A minibinder against the Oenococcus oeni ImmA/IrrE family metallo-endopeptidase

The starting design was a three-helix minibinder of 65 residues: MSEKLKEALSEFMSIYYRIQSKARKAGMSTYEYQRELIARDELREYQRSLQKLMKELLVEEEANN

It sat against this sequence from the ImmA/IrrE family metallo-endopeptidase: MIPTERIEAKYYKYKFHFVSFPEELYFLHGYINGNDIYINKNDSMELQSLTMIHEVVHAECDDGQDLTDHRPIKTGRAEFFADHIASRDVRRYLA

Predicted complex (target, then binder):
Amino acid sequence: MIPTERIEAKYYKYKFHFVSFPEELYFLHGYINGNDIYINKNDSMELQSLTMIHEVVHAECDDGQDLTDHRPIKTGRAEFFADHIASRDVRRYLA
Amino acid sequence: MSEKLKEALSEFMSIYYRIQSKARKAGMSTYEYQRELIARDELREYQRSLQKLMKELLVEEEANN
């Protein structure tokens, strides 16, 4: 199995949507809404894998409640933490 | 690209460019501005627009497959 498929199987409660992002969205690689995770299919397999875990960390640590009106903002600390965990954990799948 | 996707993209990019302009005036990257110094109403607008855009991206992907 390729890395993205292994990550998808590990985190089976989430639905990963691999979609083409228009060029205007060059700065976006992923997005999460509840259990739906959107991944730019134009990114490399390594970047897609990193992004998938990054969004899962948001779901696990920020909870879906971050998407409510009283918690509309992902903080810089949340993004730094998600990047750290994803970078650490992605190596399990890229081998 | 469908008309709904074009409208969602245009709406999102307009919101994004407005935030980018404000971040530049504050001497920050757009990402930094969104994190620590951002007006909450702008982030809600950004997030709602992005959610709508992602739904339309998925519709477009499914139509092309």

Binder helix 3 laid L50, L53, M54, L57 and L58 over a largely hydrophobic patch of target strands and loops, including V19, F21, L25, Y31 and Y38, while binder E61 paired with target K41. Helix 1 covered the target's P22–L28 loop, and helix 2 reached target T75, G76 and E79. All structures and outcomes here were computed, and none was tested experimentally.

Candidate 1 made the binder replacements Y17→R and Q51→N. Y17, in helix 1, had no lasting contact; Q51, in helix 3, rested on target N33. The pair was expected to improve binding and became the running best. N51 kept that contact and also packed against and hydrogen-bonded to target Y31. Binder L50 gained target L28, and binder R35 lost target T75. Since R17 stayed unengaged, the shorter amide seemed the likelier contributor, though it was not tested alone.

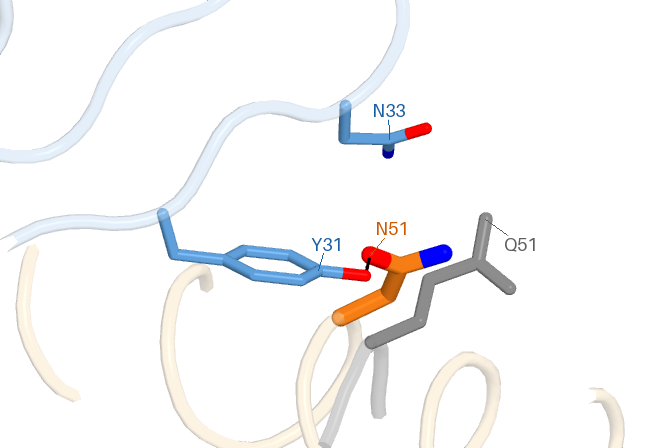
Q51→N beside target Y31 and N33, with the old side chain gray, the new one orange and target residues blue. Each close-up shows one of several predicted models, with close polar atoms joined by dashes; a bond that most other predictions lack is treated as absent in the text.

Candidate 2 combined L9→T, L43→E and N51→L. L9, in helix 1, lay against target P22, E24 and L25; L43 had no regular partner; N51 hydrogen-bonded to target Y31. Modelled with the target, the variant seemed a far weaker binder. It could not be placed reliably, perhaps because threonine offered less hydrophobic surface and leucine lacked the hydrogen-bonding amide.

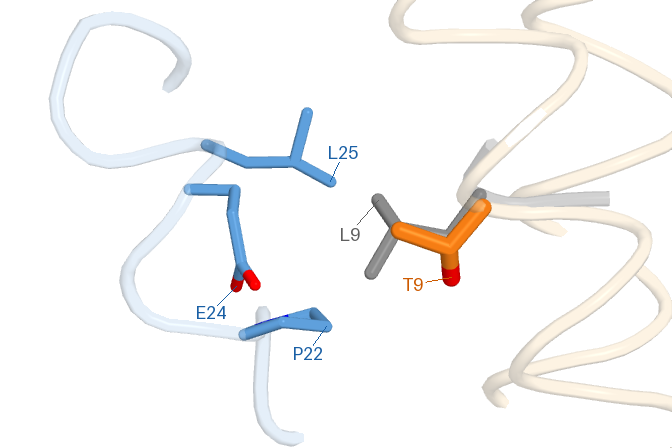
L9→T overlaid on the earlier pose, with target P22, E24 and L25.

Candidate 3 carried E36→Y and L50→M. E36, in helix 2, grazed target I73 and K74, and L50 sat on target L28 and Y31. The set was predicted to underperform the running best. Y36 met target T75 and M50 kept both partners, so the contacts did not explain the decline.

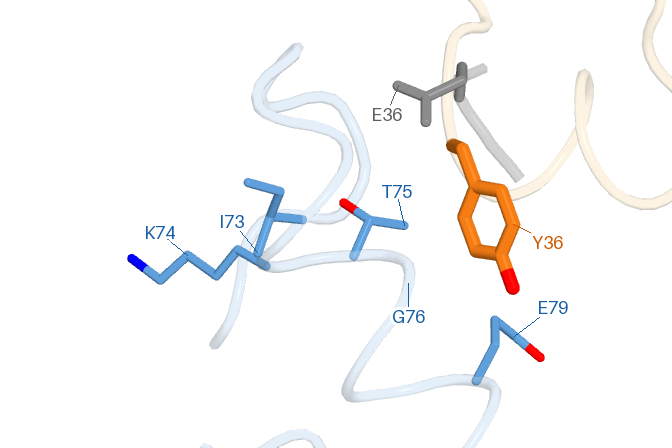
E36→Y near target I73, K74, T75, G76 and E79.

Candidate 4 paired Q20→E, at a position without stable contact, with E36→Y, beside target I73 and K74. The model judged this highly detrimental to binding relative to the running best. No dependable pose emerged. The recurring tyrosine was a suspect, but its effect could not be separated from the new acid's.

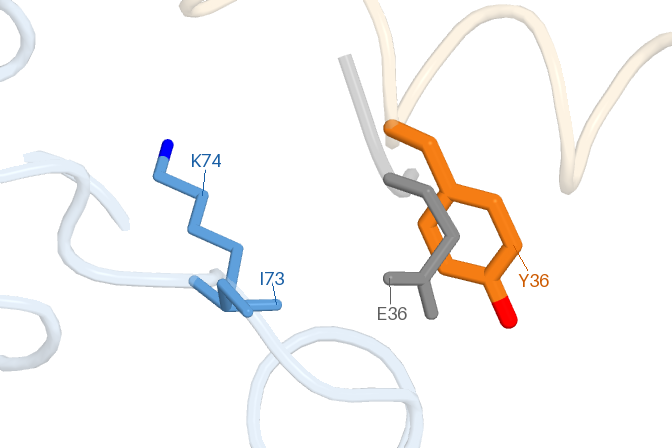
E36→Y on the earlier pose, beside target I73 and K74.

Candidate 5 introduced L9→H and M54→W. L9 covered the target loop around P22, and M54 nestled among target F21, Y31 and Y38. The variant was predicted to bind far more weakly than the running best. Its placement was uncertain. Histidine may have been too polar, or rigid tryptophan too large for a site that flexible methionine fitted.

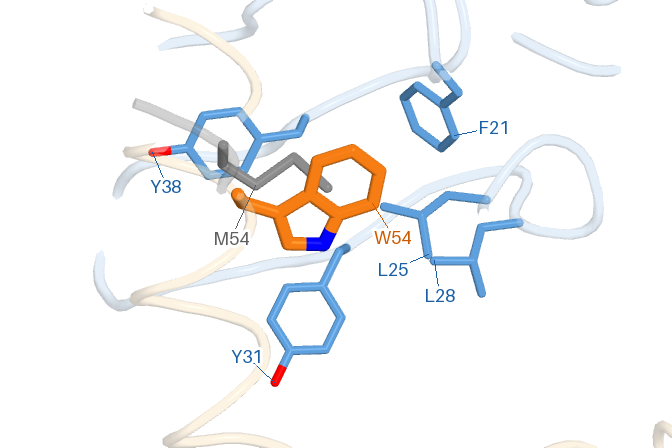
M54→W among target F21, L25, L28, Y31 and Y38.

Candidate 6 made D41→T and L50→I in helix 3. D41 had no persistent partner, whereas L50 spanned target L28 and Y31. These replacements were expected to weaken binding. T41 remained unengaged and I50 held only target Y31, suggesting that branching closer to the backbone cost it reach.

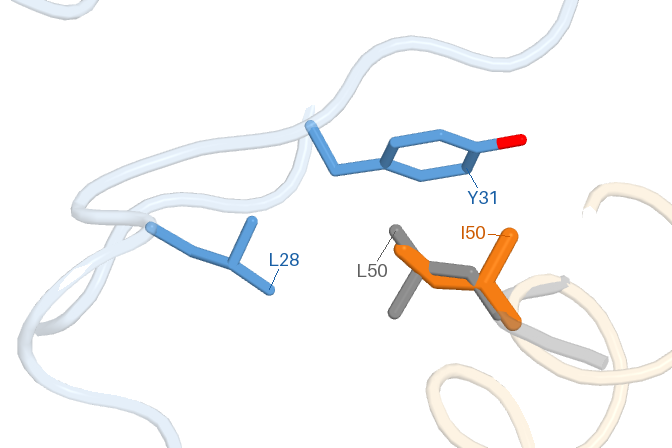
L50→I beside target L28 and Y31.

Candidate 7 tried L53→F and L58→Y. L53 touched target L25, and L58 touched target H17 and V19. In the modelled complex, the variant appeared a weaker binder. Both rings kept those partners and F53 added target P22, but the binder shifted. Despite new hydrogen bonds to target N33 and S20, binder L57 lost target F21 and P22, and binder L9 lost target E24. The added bulk probably displaced neighbouring packing.

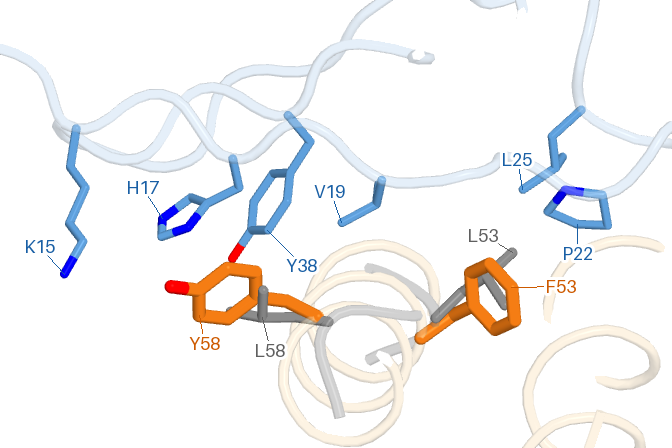
L58→Y and L53→F with target H17, V19, P22 and L25.

Candidate 8 combined R35→D and L57→V. R35, in helix 2, formed a salt bridge with target E79 in the running best; L57 covered target V19, F21 and P22. In prediction, the set fell far short of the running best. No credible pose was found. Valine may have underfilled the hydrophobic patch, while the cost of removing the salt bridge remained unclear.

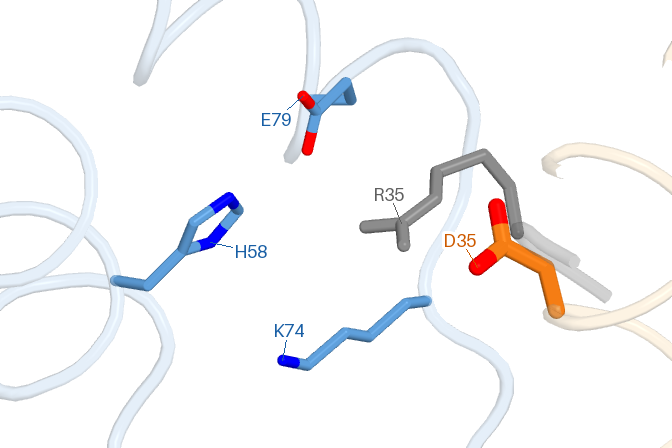
R35→D overlaid on the earlier pose, with target H58, K74 and E79.

Candidate 9 carried L9→N, against target P22, E24 and L25, and M54→I, amid the target's aromatic rings. The pair was predicted to be very harmful to binding. Its contacts could not be assigned. As in candidate 5, polarity at binder position 9 or a less adaptable shape at 54 could have been responsible.

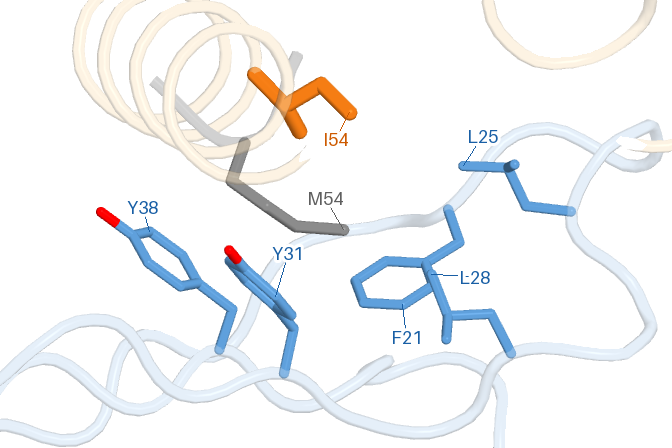
M54→I on the earlier pose, among target F21, Y31 and Y38.

Candidate 10 made I38→Y and L57→Y. I38, in a binder loop, brushed target I73; L57 lay on target V19, F21 and P22. Computed binding was much weaker than for the running best. The pose was unresolved. Together with candidate 8, this suggested that position 57 suited leucine's size, although neither candidate isolated it.

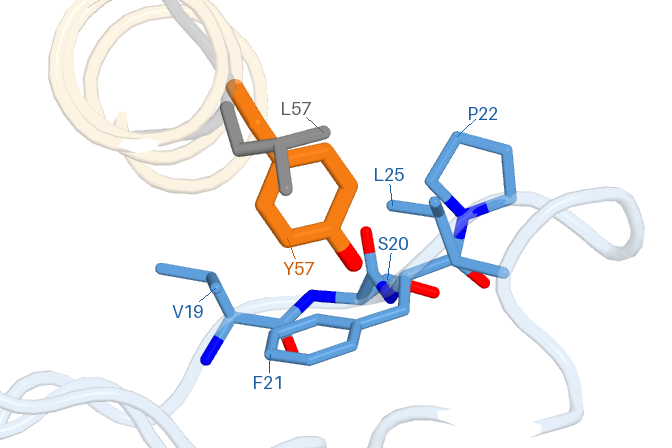
L57→Y on the earlier pose, near target V19, F21 and P22.

Candidate 11 joined R35→E with E36→Y. R35 paired with target E79, and E36 skimmed target I73 and K74. The replacements were expected to weaken binding sharply. There was no trustworthy pose to explain why. Every candidate containing Y36 had fared worse, so the charge reversal could not take sole blame.

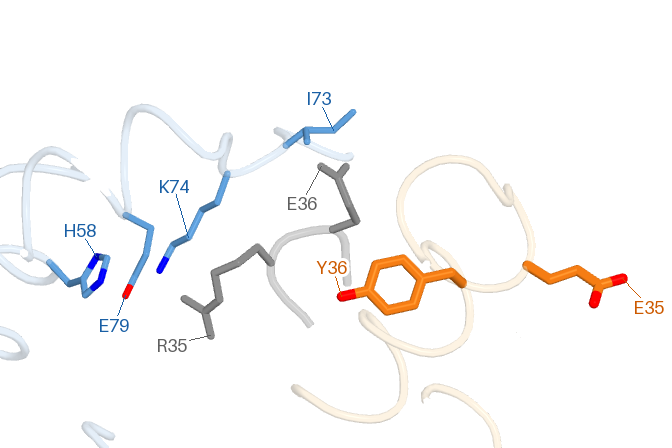
E36→Y and R35→E on the earlier pose, with target I73, K74 and E79.

Candidate 12 introduced R40→L, L53→M and L58→K along helix 3. R40 grazed target R71, L53 met target L25, and L58 met target H17 and V19. As modelled, the variant looked a far weaker binder. It had no settled placement. Putting lysine's charge into hydrophobic packing was one plausible cause.

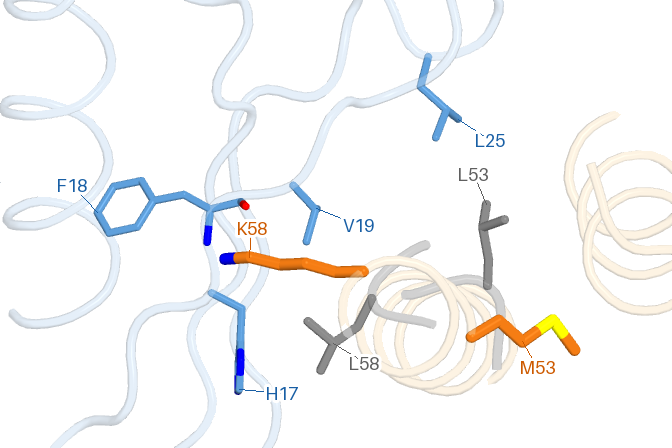
L58→K and L53→M on the earlier pose, with target H17, V19 and L25.

Candidate 13 combined I38→D, Q47→F and L50→Y. I38 and Q47 lightly touched target I73 and Y31, respectively, and L50 rested on target L28 and Y31. The set was computed to trail the running best. Its pose was uncertain, but two new rings a helical turn apart may have crowded target Y31.

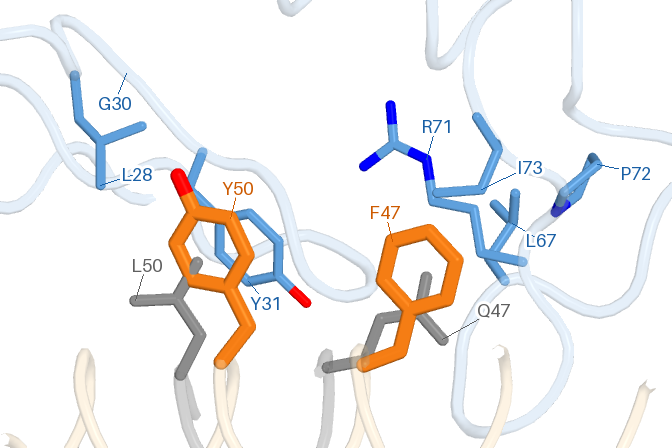
L50→Y and Q47→F near target L28, Y31, P72 and I73.

Candidate 14 paired R35→Y, at the salt bridge to target E79, with M54→W, against target F21, Y31 and Y38. The model rated this strongly detrimental to binding. No reliable arrangement emerged. Tryptophan may again have overfilled the aromatic site, though tyrosine could have contributed.

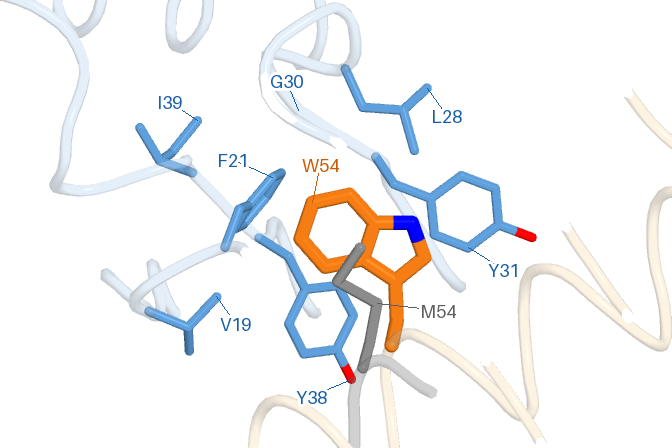
M54→W with target V19, F21, L28, Y31 and Y38.

Candidate 15 made I38→E and E61→Y. I38 skimmed target I73, while E61 lay on target V19, hydrogen-bonded to the target's S20 backbone and paired with its K41. The variant was predicted to bind far less tightly than the running best. It could not be positioned with confidence, possibly because neutral tyrosine could not replace the carboxylate's polar interactions.

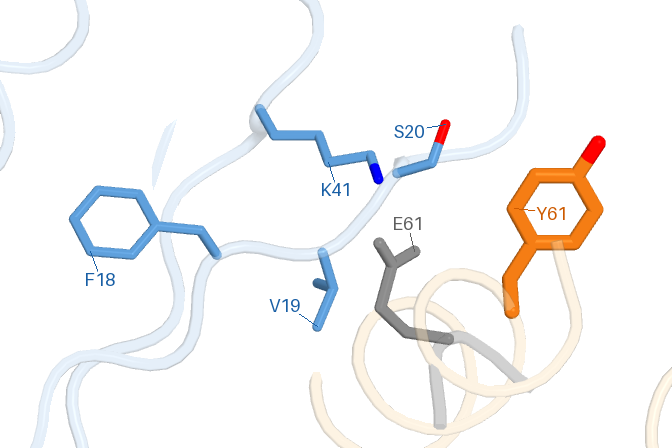
E61→Y on the earlier pose, beside target V19, S20 and K41.

Candidate 16 carried R35→K, A39→Q and Q47→R. R35 paired with target E79, loop residue A39 had no lasting contact, and Q47 grazed target Y31. The set was expected to improve binding greatly and became the running best. K35 kept the salt bridge and added a backbone hydrogen bond with target T75. R47 lay against target Y31, with backbone-mediated hydrogen bonds to it and to target I32. Binder F12 gained target F27, while Q39 stayed unengaged. Arginine's long reach to the target strand plausibly helped, but no replacement was isolated.

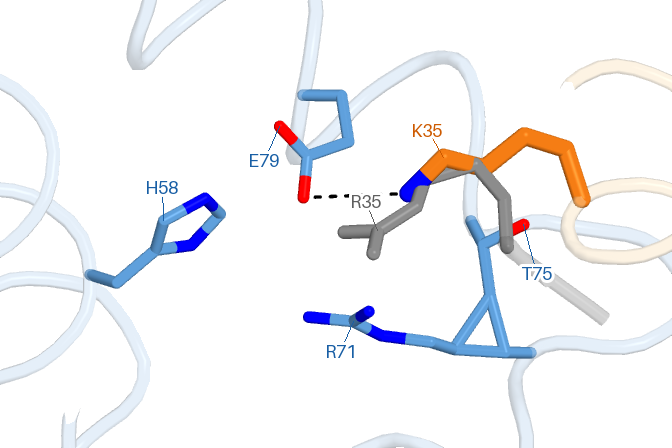
R35→K with target H58, R71, T75 and E79.

Candidate 17 tried Q20→E, K35→E and R40→P. Q20 and R40 brushed target Y26 and D69, respectively, and K35 engaged target T75 and E79. The variant and the running best were predicted to bind about equally, so it was not carried forward. E20 had no stable contact, P40 grazed target T68 and H70, and E35 sat near the like charge of target E79. The salt bridge therefore seemed dispensable in this background.

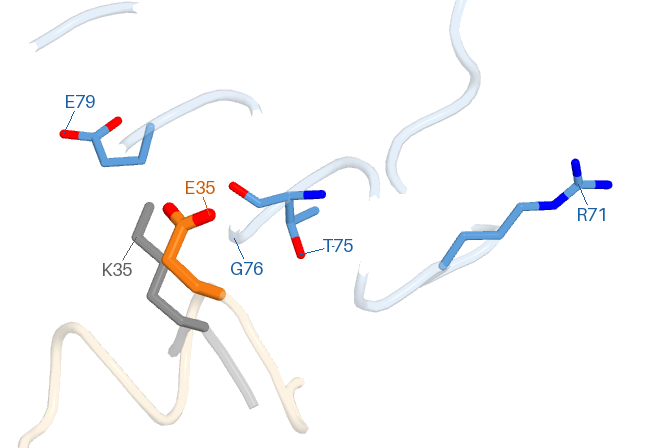
K35→E near target R71, T75, G76 and E79.

The overall best was candidate 16, which carried Y17→R, R35→K, A39→Q, Q47→R and Q51→N and was predicted to bind far better than the start: MSEKLKEALSEFMSIYRRIQSKARKAGMSTYEYQKELIQRDELREYRRSLNKLMKELLVEEEANN

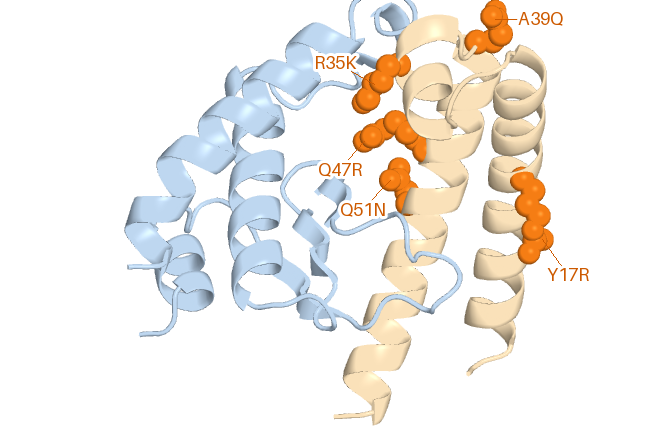
The final complex, with the target pale blue, the binder pale orange and side chains changed from the start as orange spheres.

The predictions favored moderately sized hydrophobic side chains along binder helix 3: leucines at 50, 53, 57 and 58, and methionine at 54 among the target's aromatic rings. Binder L9 covered the adjoining target loop with F12, M13 and Y16, three residues that were never varied. Around this core, the favored polar groups were binder R47 and N51 at the target's Y31–N33 strand, and binder E61 at target S20 and K41. Binder K35 complemented target E79, but its charge appeared optional in the final background.

The predictions disfavored candidates with new aromatic rings or beta-branched side chains in the helix 3 core, polar residues at binder positions 9 or 58, or tyrosine at 36 or 61. Because replacements always came in groups, each of these preferences remained an inference.